Engineer: The target is a tail terminator protein, and the site is a mostly helical patch with a few loop residues.

Target sequence: MMITRKTPFAPGAARELLRSTPEFMELVGDDPQRITTRELPDPLRGPCVTIYTGVNRRQNIELSKPRLIVSVWVPAAEILVDQGIDMDPEELSWDVADLAGRIFDRHRQMGRGGGFEFRGVTWRSEWDAGPTTMVDRERGAESPLYRSVIEILMKVGSGPR

Starting minibinder: HPGLSPAEREAERARLKAELRRIARRARRVFDELYETYEQGNGDFPPGMSPAEVRAEKARLMRRAERLEAQLDVLRREYLAVQDQLEELDQ

Folding the sequences together gives this model.
């Protein structure tokens, strides 16, 4: 059986980069399930991250740069206090998103932090936009959620693997 | 985990989680320094520096970045090893 080559799941690569990053994992309570490419956990007990694809620019497969929307969701202050976190939830969402952006941007060029591996593919990533903060009153059951969003450009490396 | 009571297992879990946090805090400090090092290399140098002086300073910053990258690699390996122990304890 011949296996055709396809673009690996870019949100999964970004998820696994963050999950393997000690300095980031502390901010999500060392819980890998708080970094997801699926639905936001309910209820939130602390910062959580969702990663989805955004609008892609496509010219040909070698130039495709999947765009990712990385959102940090933080519950209201009352819930944070119950978890021992004494910090403004909007500011916390910004700080976590800012660190995520810096982590992705470290891998912008193969000569700086280098690429990162996911499922046999070397990826590069760069921080393209944000953070942009907002309050989400519809997803918060009894209180609002604070959200900060960054945009990340992903690229598959073209060198030897 | 063979040989551990429920209380001993919880104590070991707590110890391993504390170790994860200790490694994470050290990694954060190294990461912040690395990011600042890259920003210094990309930023403006004092107006009186010659091109040769700028090249020398960039080379110095690059060597510093390489040492910091190596420290992060060590901390990541330590972190993953502790995670493996924690997963093994939960089985």
């Amino acid at each position: 059986m011949m296996i055709t080559r396809k673009t690996p799941f870019a949100p999964g690569a970004a998820r696994e980069l963050l999950r393997s990053t000690p300095e980031f994992m502390e901010l999500v309570g060392d819980d890998p399930q708080r970094i997801t490419t699926r639905e936001l956990p309910d209820p939130l007990r602390g910062p959580c991250v969702t990663i989805y694809t955004g609008v892609n620019r496509r010219q040909n497969i070698e130039l495709s740069k999947p765009r990712l929307i990385v959102s940090v969701w933080v519950p209201a202050a009352e819930i944070l206090v119950d978890q021992g976190i004494d910090m403004d939830p909007e500011e916390l969402s910004w700080d976590v998103a800012d660190l995520a952006g810096r982590i992705f941007d470290r891998h912008r060029q193969m000569g700086r932090g280098g690429g990162f591996e996911f499922r046999g593919v070397t990826w590069r990533s760069e921080w393209d936009a944000g953070p942009t903060t907002m309050v989400d009153r519809e997803r918060g059951a009894e209180s609002p959620l604070y959200r900060s969003v960054i945009e990340i450009l992903m690229k598959v490396g073209s060198g030897p693997r | 985990h063979p040989g551990l009571s429920p209380a001993e297992r919880e104590a070991e879990r707590a110890r391993l989680k504390a170790e994860l946090r200790r490694i994470a805090r050290r990694a954060r400090r190294v990461f912040d320094e690395l990011y600042e090092t890259y920003e210094q290399g990309n930023g403006d140098f004092p107006p009186g520096m010659s091109p040769a002086e700028v090249r020398a300073e960039k080379a110095r910053l690059m060597r510093r970045a390489e040492r910091l990258e190596a420290q992060l690699d060590v901390l990541r390996r330590e972190y993953l090893a502790v995670q493996d122990q924690l997963e093994e304890l939960d089985q």

How do they fit together?

Analyst: The structures are predictions, and every change in binding comes from a computational assessment of them, not from measurement. On the binder's first helix, Ala24 lies against target Pro22 and Glu26, Ala27 against Glu23, and Arg28 against Glu23 and Leu99. Binder Phe31 nestles among target Glu23, Leu99, Arg102, Ile103 and Arg106, while binder Tyr35 rests on Arg102. From the second helix, Glu69 forms a salt bridge with target Arg106, and Tyr79 meets target Pro22 and hydrogen-bonds to Asp30.

Engineer: Taking that as the parent sequence, what do S5T and R22Q do together?

Analyst: Predicted binding is essentially unchanged. Binder Ser5 is in a loop and binder Arg22 in the first helix, and neither position keeps a lasting contact with the target before or after substitution.

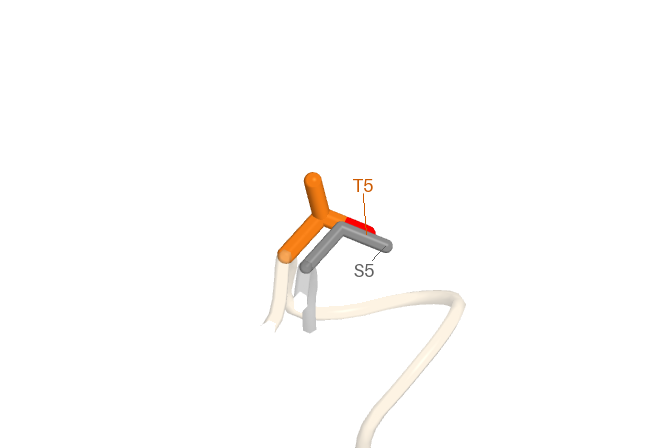
S5T is shown with the old side chain gray and the new one orange; target residues, blue in close-ups, are too distant to appear here. Dashes in these pictures mark polar contacts in a single prediction; a bond that most other predictions lack is treated as absent in the text.

Engineer: What about D73N with Y79R, both in the second helix?

Analyst: This design is expected to be a much weaker binder. In the parent sequence, Asp73 only grazes target Arg106, whereas Tyr79 offers a ring to target Pro22 and a hydrogen bond to Asp30. The variant cannot be placed reliably, so its contacts are unknown. Losing the tyrosine seems the likelier cause, but the substitutions are not separated.

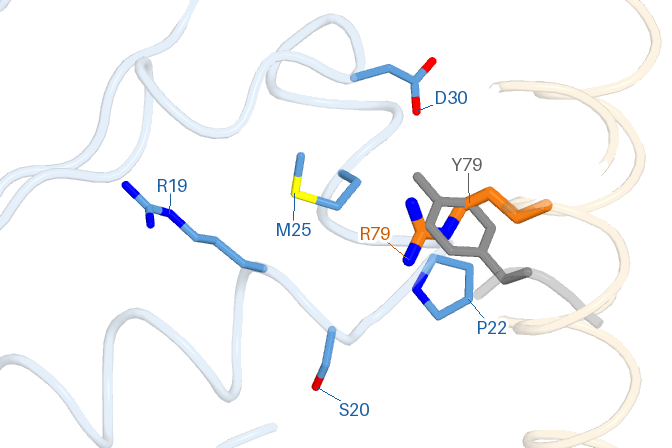
Y79R is shown with target Arg19, Ser20, Pro22, Met25 and Asp30.

Engineer: How does A27K, in the first helix, fare?

Analyst: It is computed to be strongly unfavorable. Binder Ala27 sets its methyl group against target Glu23, and with lysine no dependable binding arrangement emerges. A positive charge near a glutamate sounds attractive, but there is probably too little room for so long a side chain.

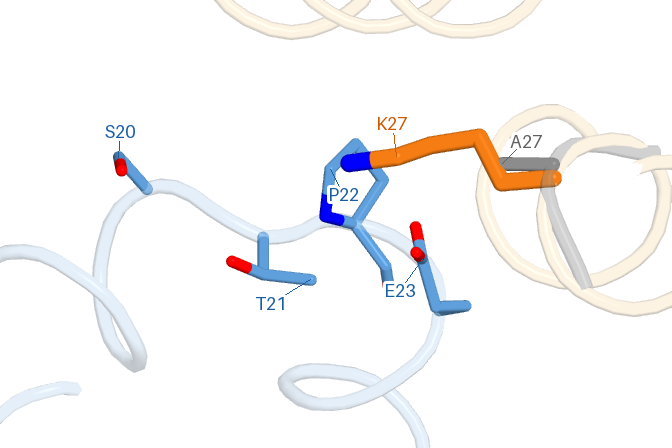
A27K is laid onto the parent's pose beside target Ser20, Thr21, Pro22 and Glu23.

Engineer: And L72Q, in the second helix?

Analyst: That is computed to be about neutral. Binder Leu72 hardly reaches target Arg106, while glutamine lies against it and makes a hydrogen bond. Binder Arg76 also settles onto target Ser20. However, binder Glu69 loses its salt bridge to Arg106, and Phe31 loses contact with target Ile103. The gains and losses may cancel, and the parent sequence stays.

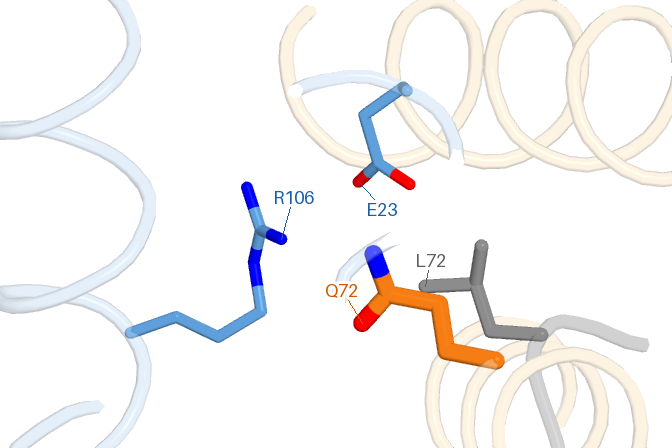
L72Q appears with target Glu23 and Arg106.

Engineer: What happens with A27R?

Analyst: It is predicted to diminish binding sharply. The alanine's contact with target Glu23 gives way to a complex too uncertain to interpret. Arginine, like lysine, is long and positive, and any attraction to the glutamate apparently cannot compensate for crowding.

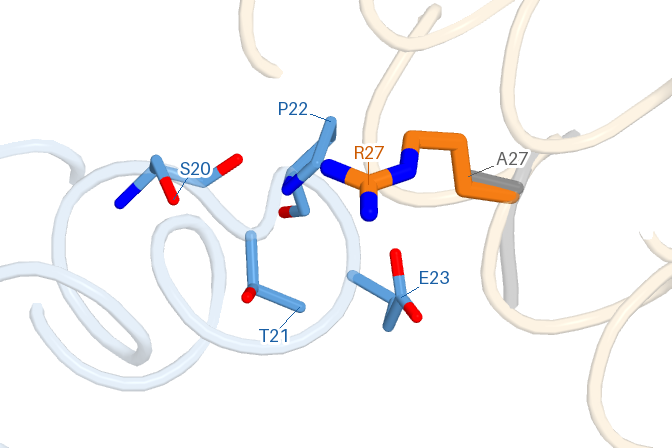
A27R is overlaid on the parent's pose near target Ser20, Thr21, Pro22 and Glu23.

Engineer: Take N42L in the first helix with R76F in the second.

Analyst: The pair is computed to be highly unfavorable. Binder Asn42 has no persistent target contact in the parent sequence, and Arg76 lightly brushes target Ser20 and Pro22. The variant has no trustworthy placement. A rigid aromatic ring may fit poorly where flexible, polar arginine sits, though the leucine could also contribute.

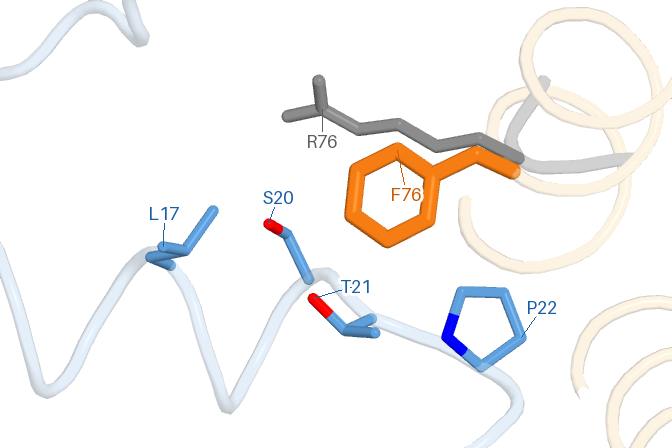
R76F is laid onto the parent's pose with target Leu17, Ser20, Thr21 and Pro22.

Engineer: What does R76E do by itself?

Analyst: This design is expected to be a weaker binder. Arginine's contacts with target Ser20 and Pro22 are slight, yet with glutamate the binder's position becomes uncertain. Both glutamate and phenylalanine remove a long, positive hydrogen-bond donor, which suggests that the arginine matters more than its contacts imply.

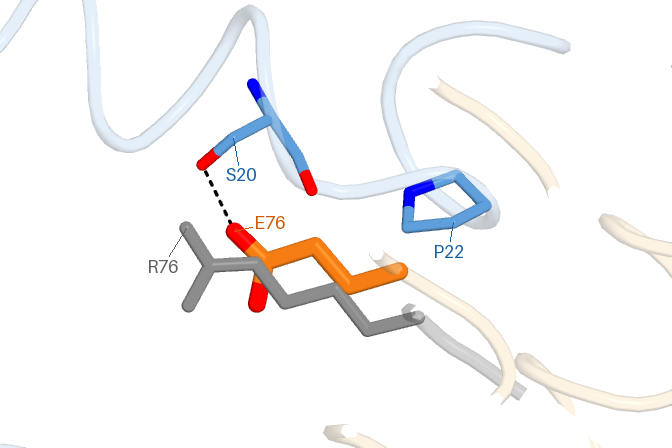
R76E is shown beside target Ser20 and Pro22.

Engineer: How about D73Y?

Analyst: Binding is predicted to stay about level. Binder Asp73 skims target Arg106, and tyrosine finds no regular partner. Elsewhere, binder Asp32 gains a salt bridge to target Arg102, but binder Arg28 comes near that same positive residue, so attraction and repulsion may offset each other. This tolerance also hints that Y79R is the costly half of the D73N design.

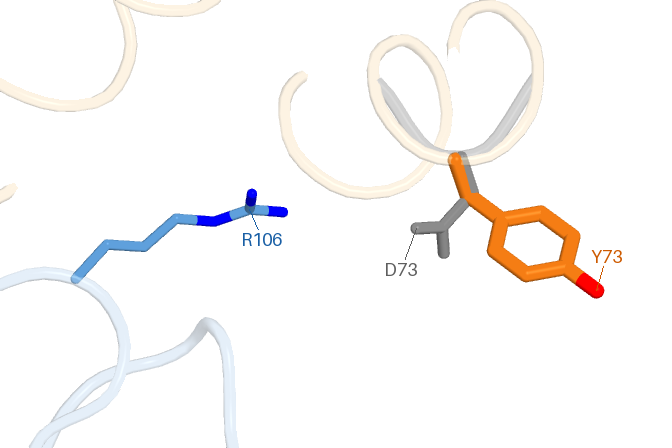
D73Y appears with target Arg106.

Engineer: What comes of R28Y with Y79K, one in each helix?

Analyst: Together they are predicted to diminish binding greatly. They replace binder Arg28, which rests against target Glu23 and Leu99, and Tyr79, which engages target Pro22 and Asp30. No reliable complex shows what the new residues do. Both designs that remove Tyr79 fare badly, which is suggestive, but each carries a second substitution.

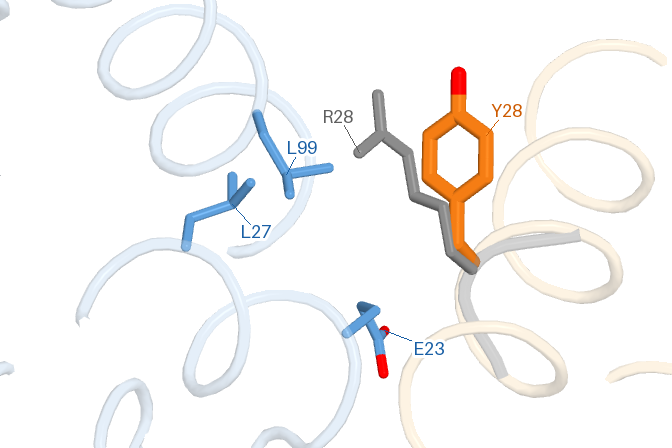
R28Y is overlaid on the parent's pose with target Glu23, Leu27 and Leu99.

Engineer: And A24L, in the first helix?

Analyst: A far weaker binder is expected. Binder Ala24 fits against target Pro22 and Glu26, and the leucine variant has no convincing docked arrangement. Extra hydrophobic surface helps only where there is space, and here the branched side chain probably holds the helices apart.

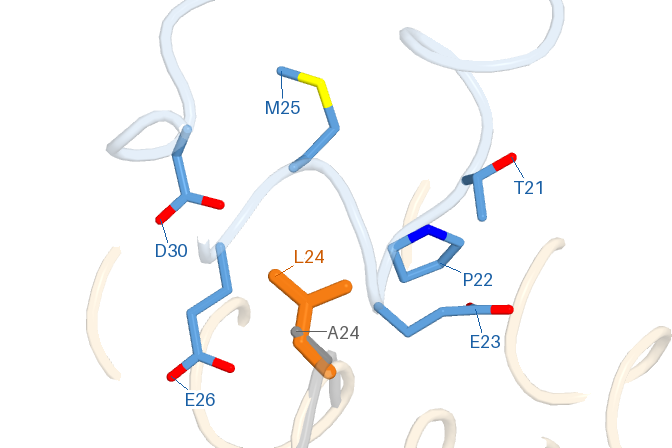
A24L is laid onto the parent's pose among target Thr21, Pro22, Glu23, Met25, Glu26 and Asp30.

Engineer: What is the effect of L75A, in the second helix?

Analyst: It makes little computed difference. Leucine and alanine both have only glancing contact with target Pro22, so the larger side chain seems to add little to the interface. Binder Arg76 gains contact with target Ser20, while binder Arg28 approaches the like charge of target Arg102. The substitution is not kept.

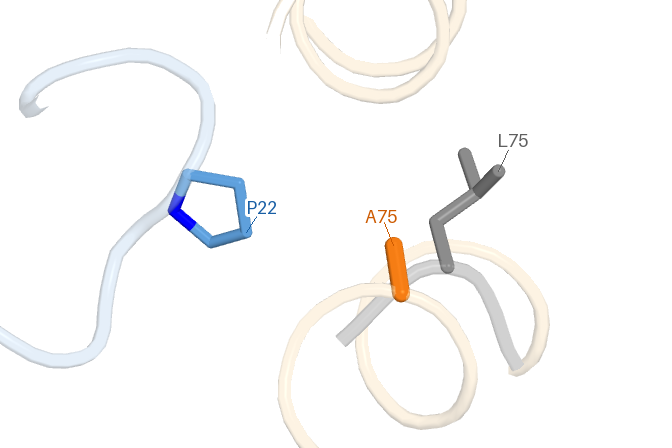
L75A is shown near target Pro22.

Engineer: And R21K, in the first helix?

Analyst: The design is expected to bind about as well as the parent sequence, which remains the starting one. Binder Arg21 only just reaches target Glu26 and Asp30, and lysine holds no contact, although binder Arg76 again leans on target Ser20. The charge is preserved, and those marginal contacts appear dispensable.

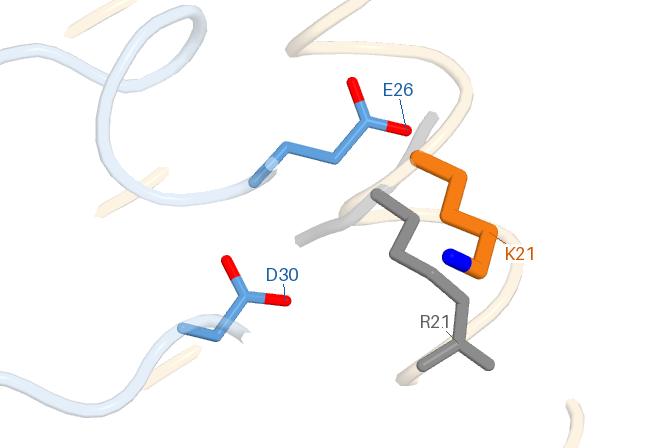
R21K appears with target Glu26 and Asp30.

Engineer: Where does A27E come out?

Analyst: It is computed to be very unfavorable. Glutamate would put a negative charge where alanine touches target Glu23, and the variant cannot be positioned with confidence. Repulsion may contribute, but since lysine and arginine also fare badly, size is the more plausible common explanation.

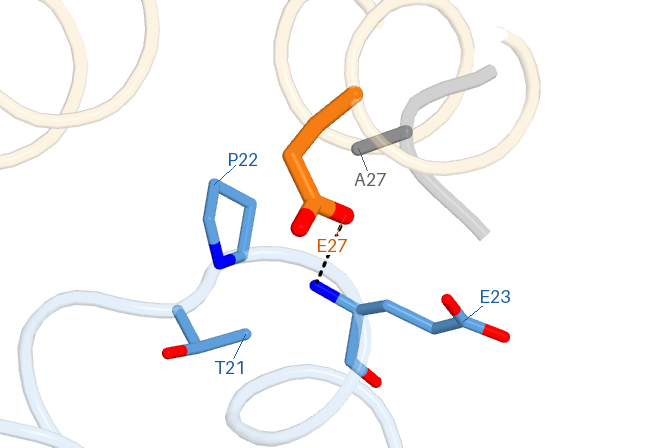
A27E is shown with target Thr21, Pro22 and Glu23.

Engineer: What about A24G?

Analyst: It is predicted to boost binding greatly, and this design becomes the parent sequence. Where alanine presses against target Pro22 and Glu26, glycine only brushes those residues and Glu23. Meanwhile, binder Arg76 gains a hydrogen bond to target Ser20. Glycine usually costs some helix stability, but removing the methyl group may let the binder seat better. That reading also fits the poor result with leucine.

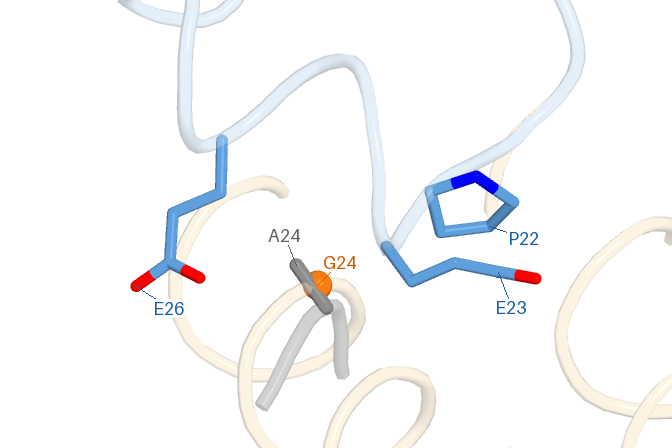
A24G is shown opposite target Pro22, Glu23 and Glu26.

Engineer: On that parent sequence, how does L80F in the second helix do?

Analyst: It is computed to be favorable and is carried forward. Leucine and phenylalanine both lie against target Ser20, where the ring may offer a broader surface. The first helix's contacts shift too: binder Arg21 and Arg25 now meet target Glu26, and binder Arg28 hydrogen-bonds to the backbone of target Glu23. In exchange, binder Ile23 and Ala27 lose their packing against target Pro22, as does Arg28 against target Leu99. The benefit may therefore come partly from a wider adjustment.

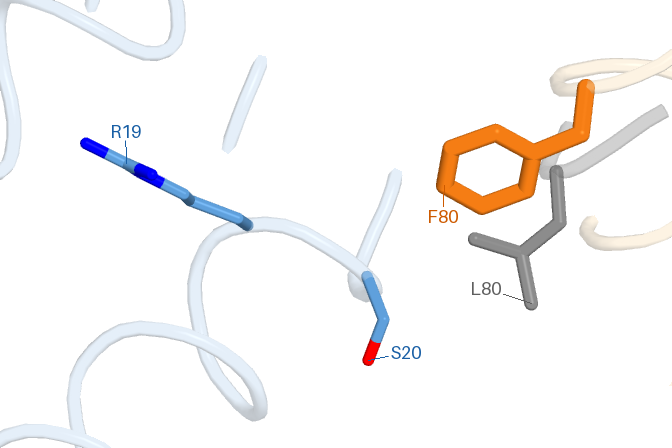
L80F appears beside target Arg19 and Ser20.

Engineer: What does E66R, in the same helix, change?

Analyst: Predicted binding hardly moves, so the parent sequence stands. Binder Glu66 has a faint contact with target Arg112, and the new arginine has no stable partner. The position is probably too peripheral for a charge reversal to matter.

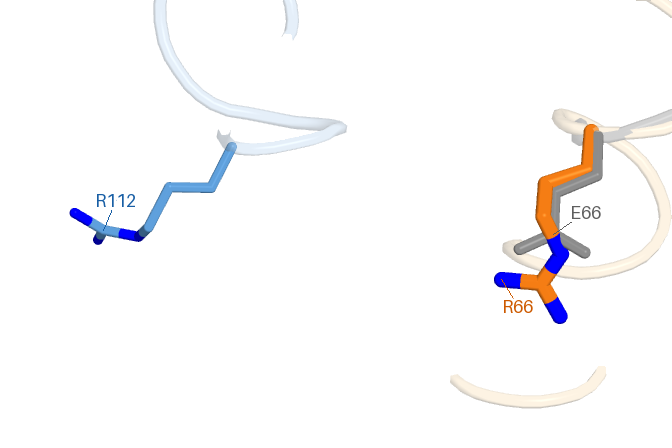
E66R is shown with target Arg112.

Engineer: How about A27S in the first helix with Q83Y in the second?

Analyst: This design is expected to be a stronger binder, and both substitutions are kept. Serine, close to alanine in size, preserves the contact with target Glu23. Binder Gln83 merely skirts target Asp30, whereas tyrosine lies against target Pro32, and aromatic rings often pair well with proline. A hydrogen bond from binder Asn42 to target Gln109 is lost. The new ring contact is a plausible source of the gain, but neither substitution is assessed alone.

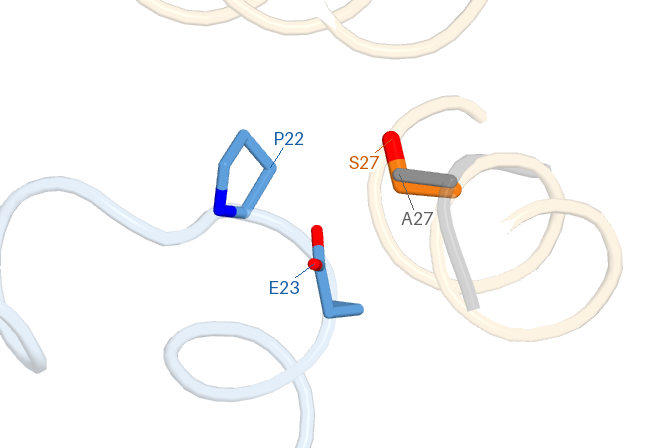
A27S appears with target Pro22 and Glu23.

Engineer: Which design is best overall?

Analyst: The one carrying A24G, A27S, L80F and Q83Y. It is expected to be a much stronger binder than the start, and its interface is predicted with confidence.

Final sequence: HPGLSPAEREAERARLKAELRRIGRRSRRVFDELYETYEQGNGDFPPGMSPAEVRAEKARLMRRAERLEAQLDVLRREYFAVYDQLEELDQ

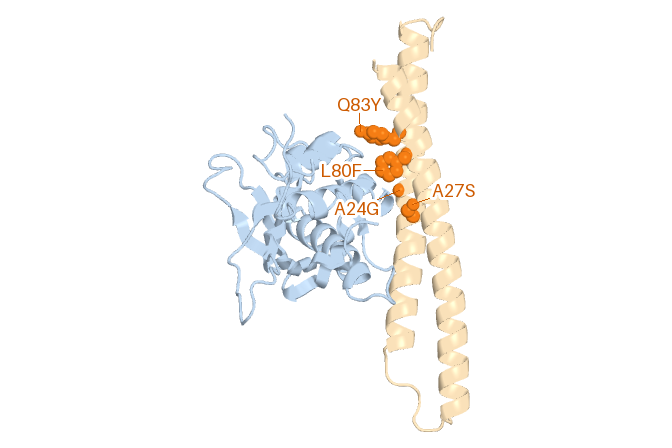
The final complex is shown with the target pale blue, the binder pale orange and the side chains that differ from the start as orange spheres.

Engineer: So what does this target want from a binder?

Analyst: The predictions favor very small residues where the first helix crosses target Pro22, Glu23 and Glu26: glycine at binder position 24, and alanine or serine at 27. Further along, binder Phe31 sits among target Leu99, Ile103 and the surrounding charged side chains, Tyr35 meets target Arg102 and hydrogen-bonds to Asp105, and Tyr38 rests on target Arg112. Salt bridges join binder Arg25 and Arg28 to target Glu26, binder Asp32 to Arg102, and binder Glu69 to Arg106. None of these aromatic or charged binder residues is varied alone, so their value is inferred from contacts.

On the second helix, the predictions favor keeping Arg76 near target Ser20 and Pro22, followed by aromatic residues: Tyr79 against target Pro22 and Asp30, Phe80 against Ser20, and probably Tyr83 against Pro32. They disfavor bulk at binder position 24, long side chains of either charge at 27, and glutamate at 76. Less certainly, because the evidence comes from paired substitutions, they also disfavor phenylalanine at 76 and a positive residue in place of Tyr79.